Target, a BD-FAE-like domain-containing protein from Enterococcus (possibly a single domain of it): MKILPITMEDTQNKLTVHAMGYVMDTIPEIDPNRRRPAIIICPGGGYHRLSPRESEPVAIQMLALGYQAFILQYSVDAESFYPKQLFQLAHLIRYVRQHAMEFTVDPEKIVVAGFSAVGHLT

Starting nanobody (VHH): QLQLVESGGGLVQAGGSLRLSCTASGSIIQMGWFRQGPGKEREFVAVIIVIGGRTYYVDSVKGRFTISRDNAKNTLYLQMNSLKSEDTAVYYCAAFLEGDDGGFYWGKGTRVTVSS

In silico complex, binder last:
Amino acid sequence: MKILPITMEDTQNKLTVHAMGYVMDTIPEIDPNRRRPAIIICPGGGYHRLSPRESEPVAIQMLALGYQAFILQYSVDAESFYPKQLFQLAHLIRYVRQHAMEFTVDPEKIVVAGFSAVGHLT
Amino acid sequence: QLQLVESGGGLVQAGGSLRLSCTASGSIIQMGWFRQGPGKEREFVAVIIVIGGRTYYVDSVKGRFTISRDNAKNTLYLQMNSLKSEDTAVYYCAAFLEGDDGGFYWGKGTRVTVSS
């Protein structure tokens, strides 16, 4: 298992995106070509509240269910004009797909959970 | 350079309806609508996240506007019902595209005018 800090910059929107990846290694003797579904966890009802301590146990549970897990560490600065959290989510989805081979993720099997409006696994 | 092409804007009386559409090329992560009223900053209206199909709206349009997407055509729709004068704005389609040329893109905008 690897715990991977992820940082992305969006200079067009003056936005920094932070996330934490929880990635199980491939076991070559069992299945060297295994690709896992990915779950992106958006902590906190309403984008403002869930600590890293509260989201990490959820990520570990999803690993046990066979997912690679990514916790979005979005800004709690909920002001101004566009919900920054939606931009941050879009960036992380793109990043996980771009790095699907590195993360041993099936890029066609990404789900998002815990987003404030109506978060459900699909 | 990827293109977003909006259509469906126009003049409508208060209480009326319009349907905006936006077509994008490429692989879409999320699409949405923003608007800019006279003398105002551009504001979020609605978004759809392609994975799972979840939708989110600014409070002032909930129950009146419906965002939807035709995945086969990469076409985004905004059904605007019960229009009010404060809905008068230029409406912009926005998309977040994946791939090396991905990222956030804006359309040119379509004008909506709601007369009393």
């Amino acid at each position: 298992m690897k715990i991977l800090p992820i940082t992305m910059e969006d200079t067009q929107n003056k936005l920094t995106v932070h996330a934490m990846g929880y990635v199980m290694d491939t076991i070559p003797e069992i299945d060297p070509n295994r690709r896992r579904p990915a779950i992106i966890i958006c902590p906190g009802g309403g984008y403002h509240r869930l600590s890293p301590r509260e989201s990490e146990p959820v990520a570990i549970q999803m690993l046990a269910l066979g997912y690679q897990a990514f916790i979005l560490q979005y800004s709690v600065d909920a002001e101004s004009f566009y919900p920054k959290q939606l931009f941050q989510l879009a960036h992380l989805i793109r990043y996980v797909r771009q790095h699907a081979m590195e993360f041993t993720v099936d890029p066609e099997k990404i789900v998002v959970a815990g987003f404030s409006a109506v978060g459900h696994l699909t | 350079q990827l293109q977003l092409v909006e259509s469906g804007g126009g003049l409508v009386q208060a209480g009326g309806s319009l349907r905006l559409s936006c077509t994008a090329s490429g692989s879409i992560i999320q699409m949405g609508w923003f608007r800019q009223g006279p003398g105002k900053e551009r504001e979020f209206v609605a978004v759809i996240i392609v994975i799972g199909g979840r939708t989110y709206y600014v409070d002032s349009v909930k129950g009146r506007f419906t965002i939807s997407r035709d995945n086969a055509k990469n076409t985004l729709y905004l059904q605007m019902n019960s229009l009010k004068s404060e809905d008068t704005a230029v409406y912009y389609c926005a998309a977040f595209l994946e791939g090396d040329d991905g990222g956030f893109y804006w359309g040119k905008g379509t004008r909506v005018t709601v007369s009393s």

The site centred on a helical stretch of the target, with hydrophobic L86, F87, A90 and I93 beside basic R94 and R97, and extended to target I110 in a strand and F115 in a loop. Numbering is sequential along each chain, not by an antibody scheme, and residues belong to the nanobody unless assigned to the target. All structures and changes in binding were computed, not measured. Each mutant was built on and compared with the best design so far, called the working design.

E98I+D100S+F104D replaced E98, which formed a salt bridge with target R97, D100, which grazed target R94 and Q98, and F104, which rested on target F87. The prediction was a large loss for binding. No reliable pose emerged, but removing both a charge pair and an aromatic contact was a plausible cause.

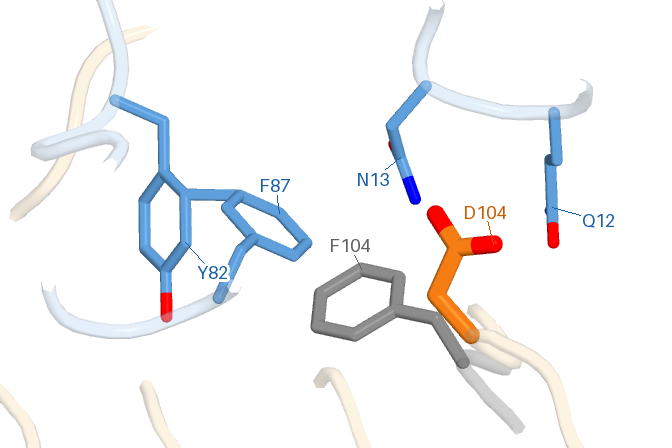
F104D is overlaid on the earlier pose near target Q12, Y82 and F87, with the old side chain gray, the new one orange and target residues blue. The close-ups each come from a single predicted structure, whose polar contacts are dashed; a bond that most other predictions lack is treated as absent in the text.

Y56L+F96L+G102E altered Y56, which lay against target F115, F96, which covered target A90, H91 and R94, and G102, which brushed target R94. When these substitutions were introduced, predicted binding declined. The complex could not be modelled with confidence, so the cost could not be divided between the two lost rings and the replaced glycine.

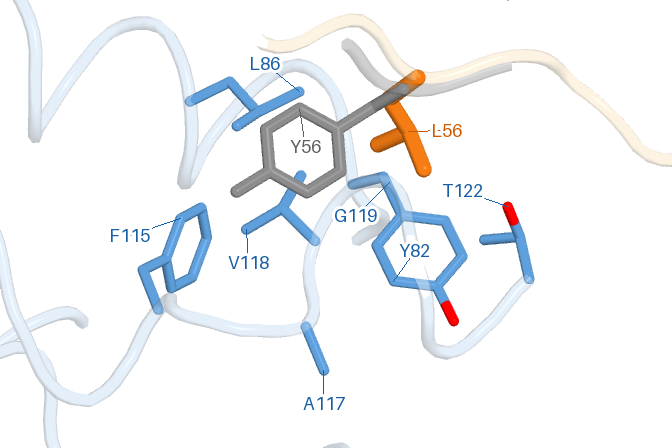
Y56L is shown with target Y82, L86, F115 and A117.

F96W+G103Y enlarged the ring over target A90, H91 and R94 and replaced a glycine in slight contact with target R94. The resulting binder was expected to grip far less firmly than the working design. Its placement was uncertain, although two bulkier residues may have crowded the loop against the helix.

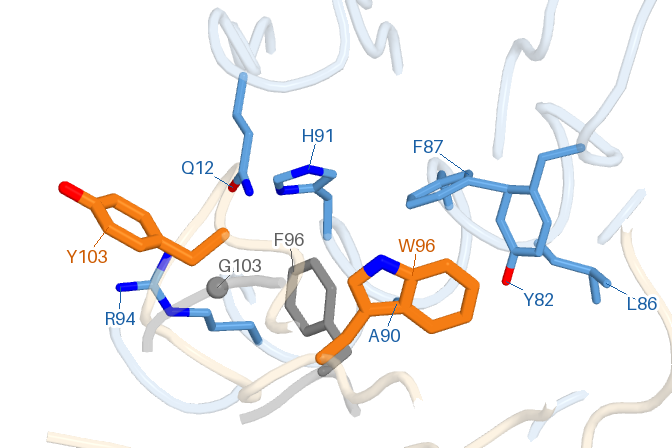
F96W+G103Y is overlaid on the earlier pose beside target F87, A90, H91 and R94.

I51Y+G52S+R54K+F96L changed I51, which contacted target I93, R97 and I110, and F96 on the target helix. G52 had no stable partner, and R54 only skimmed target V112 and H120. The set was computed to be a major loss for binding. No dependable pose was found; tyrosine may have been too large for the space around I51.

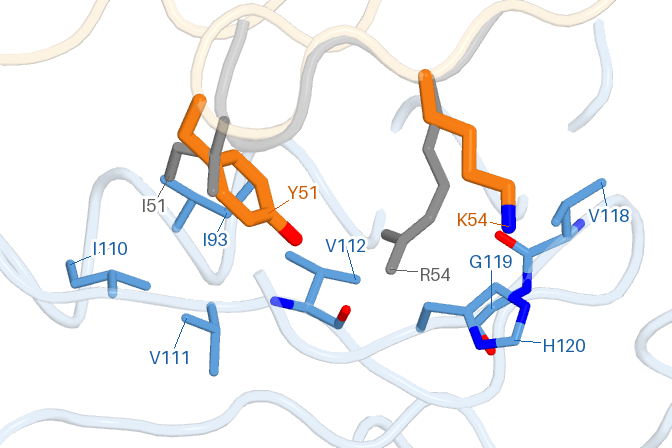
I51Y+R54K is overlaid on the earlier pose near target I93, I110, V112 and H120.

I51L+F96N+F104L exchanged three packing residues: I51 at target I93, R97 and I110, F96 at target A90, H91 and R94, and F104 at target F87. With these in place, predicted binding fell sharply. The new contacts were unresolved, but small, polar asparagine would probably cover the helix poorly.

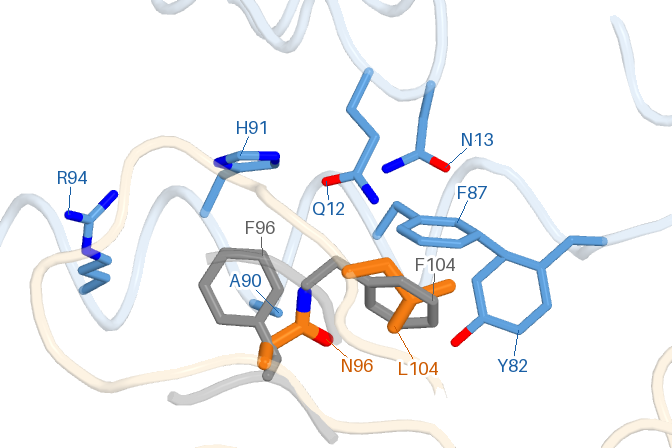
F96N+F104L is overlaid on the earlier pose with target F87, A90, H91 and R94.

G102K+G103H added side chains to two glycines that lightly touched target R94. This yielded a binder modelled to hold the target much more weakly. It had no trustworthy pose. The loop may have needed the compactness or backbone freedom of glycine, and lysine also brought positive charge near an arginine.

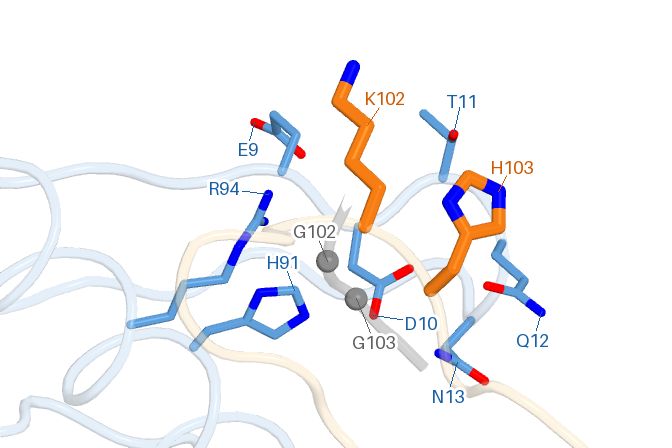
G102K+G103H is overlaid on the earlier pose near target D10, Q12, H91 and R94.

I29T+G99R+G103D affected I29, nestled against target A90, I93 and R94, G99, whose backbone hydrogen-bonded to target R94, and G103, which grazed the same arginine. The calculation indicated a large loss for binding. No pose was secure, leaving reduced hydrophobic packing and a disturbed loop as possible explanations.

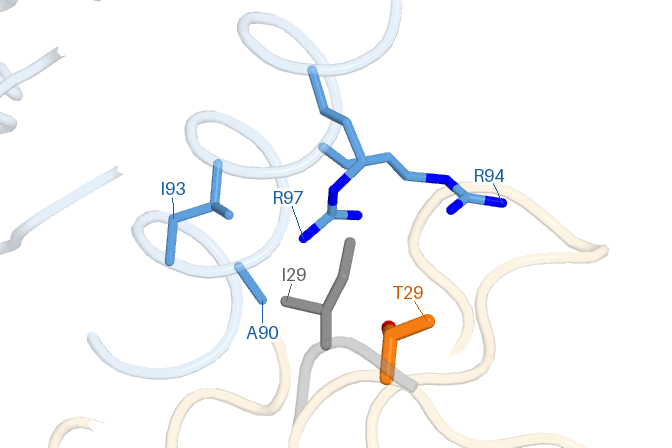
I29T is shown with target A90, I93, R94 and R97.

G52L+D101L placed leucines at two positions without persistent target contacts. On their introduction, predicted binding improved, and the mutant became the working design. L52 settled against target V112, whereas L101 found no steady partner. Elsewhere, E98 gained packing on target R94, and Q30 lost its hydrogen bond to the backbone of target L86. The new hydrophobic contact on the strand was the likelier source of the gain, although G52L was not tested alone.

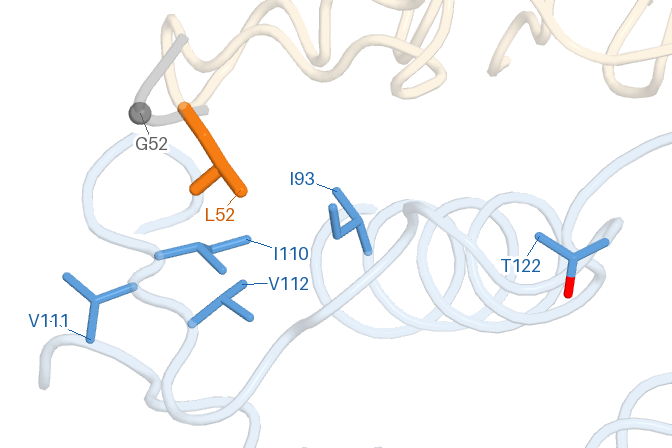
G52L is shown with target I93, I110 and V112.

R54E+G99E replaced R54, now hydrogen-bonded to the backbone of target V112, and G99, now only brushing target R94. The binder was predicted to grip about as firmly as the working design, which was retained. Neither glutamate engaged the target steadily. Backbone hydrogen bonds formed from L97 and D100 to target R94 and from E98 to target Q98, while packing lapsed between I29 and target A90 and between E98 and target R94. The gains and losses may have cancelled.

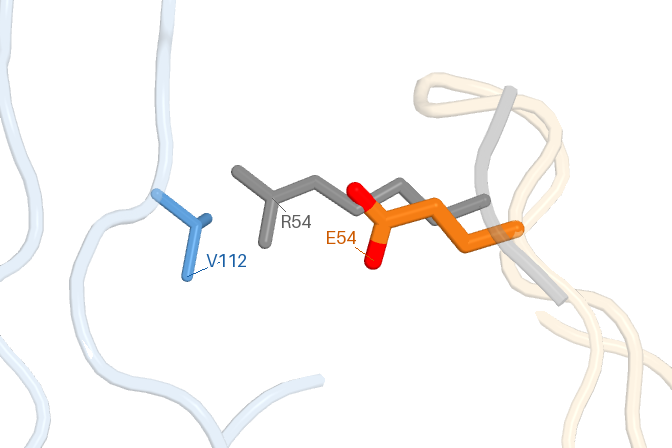
R54E is shown with target V112.

V47Y+I49Y+L52W+F104L changed V47 on target L86, I49 at the edge of target L89 and I93, and L52 on target V112. F104 had lain against target F87, its backbone hydrogen-bonded to target Q12. The predicted effect was a heavy loss for binding. No pose could be assigned confidently; crowding by three new rings and removal of the F104 ring were both candidates.

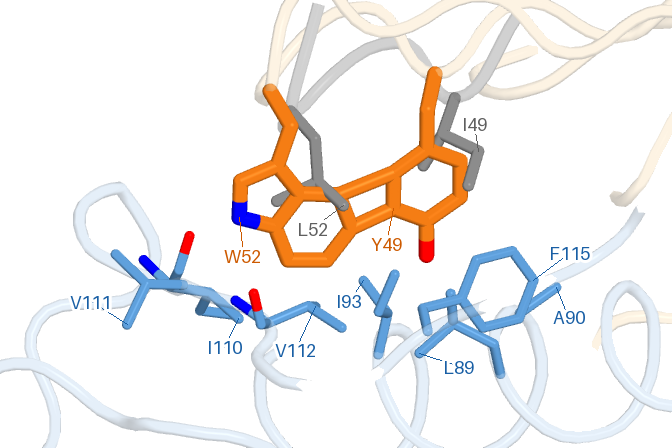
I49Y+L52W is overlaid on the earlier pose near target L89, I93, I110 and V112.

F96L+G99Q+L101D altered F96 over target A90, H91 and R94, G99 at the fringe of target R94, and L101, which had no regular partner. When they were introduced, predicted binding improved greatly, and all three were carried forward. L96 kept the contacts of phenylalanine, Q99 made no lasting contact, and D101 grazed target R94 and Q98. E98 stopped packing on target R94, but the backbones of L97 and D100 hydrogen-bonded to that arginine, and that of E98 to target Q98. A better-seated loop may have helped, yet the same bonds accompanied R54E+G99E without benefit, so the contacts did not fully explain the gain.

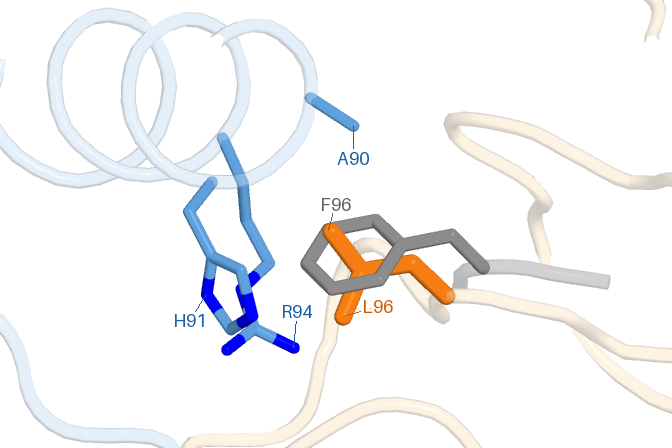
F96L is shown with target A90, H91 and R94.

G102Y+F104M replaced G102, whose backbone now bonded to target R94, and F104, which now met target F87, A90 and H91 and made backbone hydrogen bonds to target D10 and N13. The mutant was computed to grip far less firmly. Y102 kept its backbone bond and added packing and a hydrogen bond at target Q12, while Y56 reached target L121 and D100 formed a salt bridge with target R94. M104 still contacted target D10, N13 and F87, but not A90 or H91. The lost coverage of the helix may have outweighed the additions.

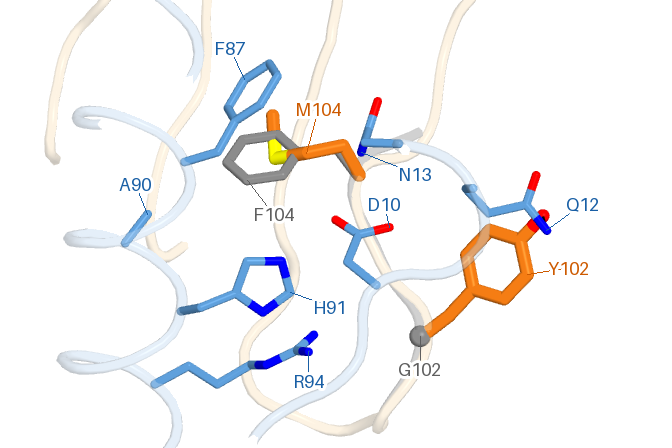
G102Y+F104M is shown with target Q12, F87, A90, H91 and R94.

I51L+L52D+R54K+F104Y involved I51 on target R97, L52 and R54 at target V112, and F104 between the helix and target D10 and N13. This was modelled as a large loss for binding. L51 moved to target I93 and I110, D52 lost steady contact, K54 scarcely reached target V112, and Y104 kept only target F87. Aspartate probably suited the hydrophobic strand poorly, and the tyrosine hydroxyl may have displaced the ring.

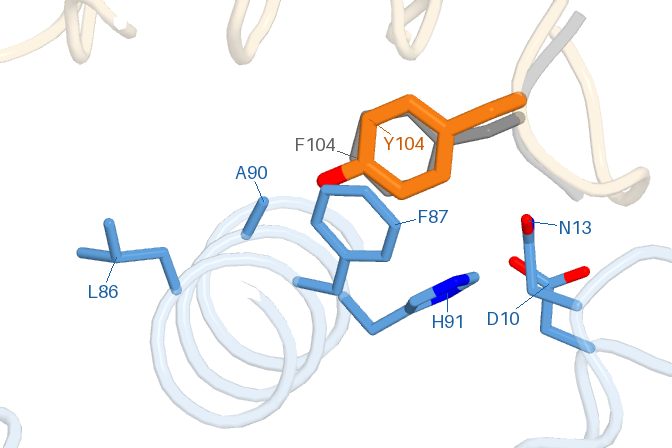
F104Y is shown with target D10, N13, F87, A90 and H91.

I29M+V47P+E98Y+G102Y changed I29 on target A90, I93 and R94, V47 on target L86, E98 at target R97 and Q98, and G102 at target R94. With these substitutions, predicted binding dropped steeply. No reliable complex was obtained. Tyrosine could not preserve the E98 salt bridge, and proline may have distorted the nanobody framework.

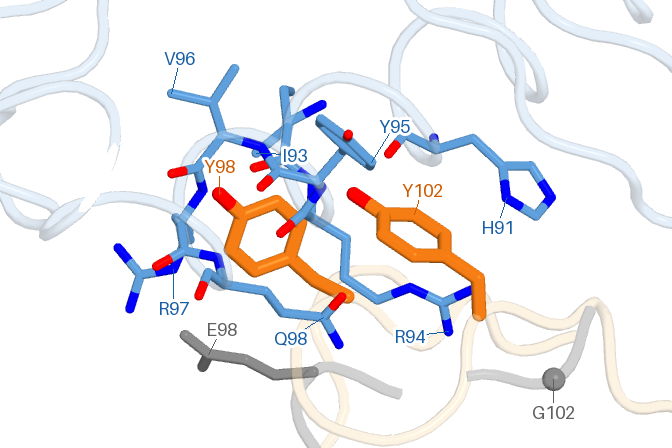
E98Y+G102Y is overlaid on the earlier pose near target H91, R94, R97 and Q98.

Q30M+I51V+R54T+L96F replaced Q30 on target A90, I51 on target R97, R54 at the backbone of target V112, and L96 on target A90, H91 and R94. The binder was predicted to grip more firmly and became the working design. M30 spanned target L86 and A90, V51 and F96 kept their predecessors' partners, and T54 had no stable contact. The pose shifted, bringing F34 onto target L86 and I49 onto target I93, and moving L52 from target V112 to I110. I29 left target A90, and F44 left target P83. Fuller hydrophobic coverage around target L86 was a plausible reason, but no substitution was isolated.

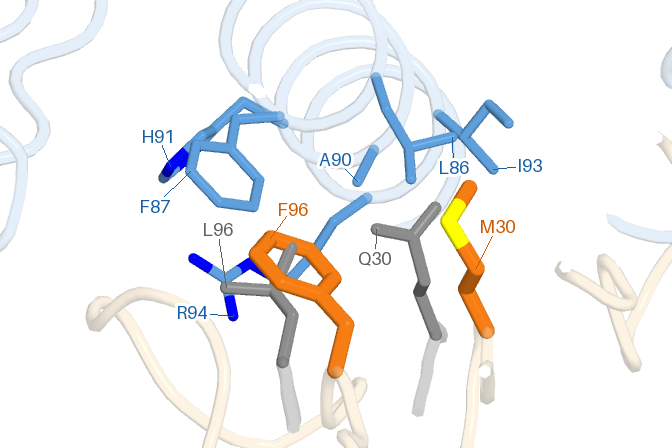
Q30M+L96F is shown with target L86, A90, H91 and R94.

V47W+L52W+D100Y put aromatic residues in place of V47 on target L86, L52 on target I110, and D100, whose backbone bonded to target R94. The prediction was a severe loss for binding. All three kept those contacts and W52 added target I93 and V112, but the pose moved and V51 parted from target R97. The extra bulk may have forced a poorer overall fit.

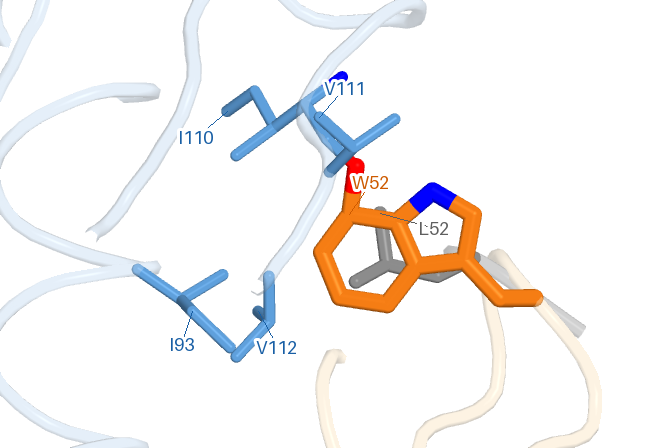
L52W is shown with target I93, I110, V111 and V112.

The best design overall differed from the start by Q30M+I51V+G52L+R54T+G99Q. It was predicted to bind far better than the starting nanobody, and its interface was modelled with confidence.

Final nanobody: QLQLVESGGGLVQAGGSLRLSCTASGSIIMMGWFRQGPGKEREFVAVIIVVLGTTYYVDSVKGRFTISRDNAKNTLYLQMNSLKSEDTAVYYCAAFLEQDDGGFYWGKGTRVTVSS

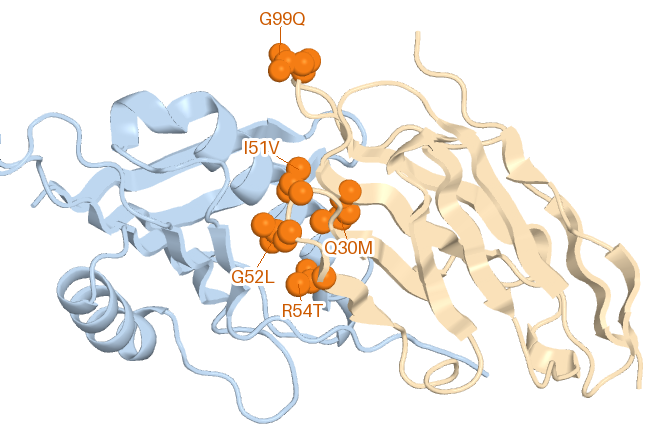
The final complex is shown with the target pale blue, the binder pale orange and the side chains that differ from the start as orange spheres.

Taken together, the predictions favored a closely fitted hydrophobic surface over the target helix. M30, F34, F44 and V47 surrounded target L86; I29 and I49 met target I93; and F96, F104 and W106 together covered target F87, A90 and H91. At the margins, aliphatic V51 and L52 lay on target R97 and I110, and aromatic Y56 on target F115. Position 96 accommodated phenylalanine or leucine, depending on the accompanying substitutions. The basic end of the site favored glutamate at 98, paired with target R97, and a loop presenting the backbones of residues 97 and 100 to 102 to target R94.

The predictions disfavored every mutant that replaced F104, G102, G103, V47, I29 or E98, or placed a large aromatic residue at 49, 51 or 52. Because substitutions always came in groups, these were trends rather than single-residue effects. They pointed toward keeping the F104 ring, the two loop glycines and the salt bridge, and avoiding added bulk even where it made new contacts.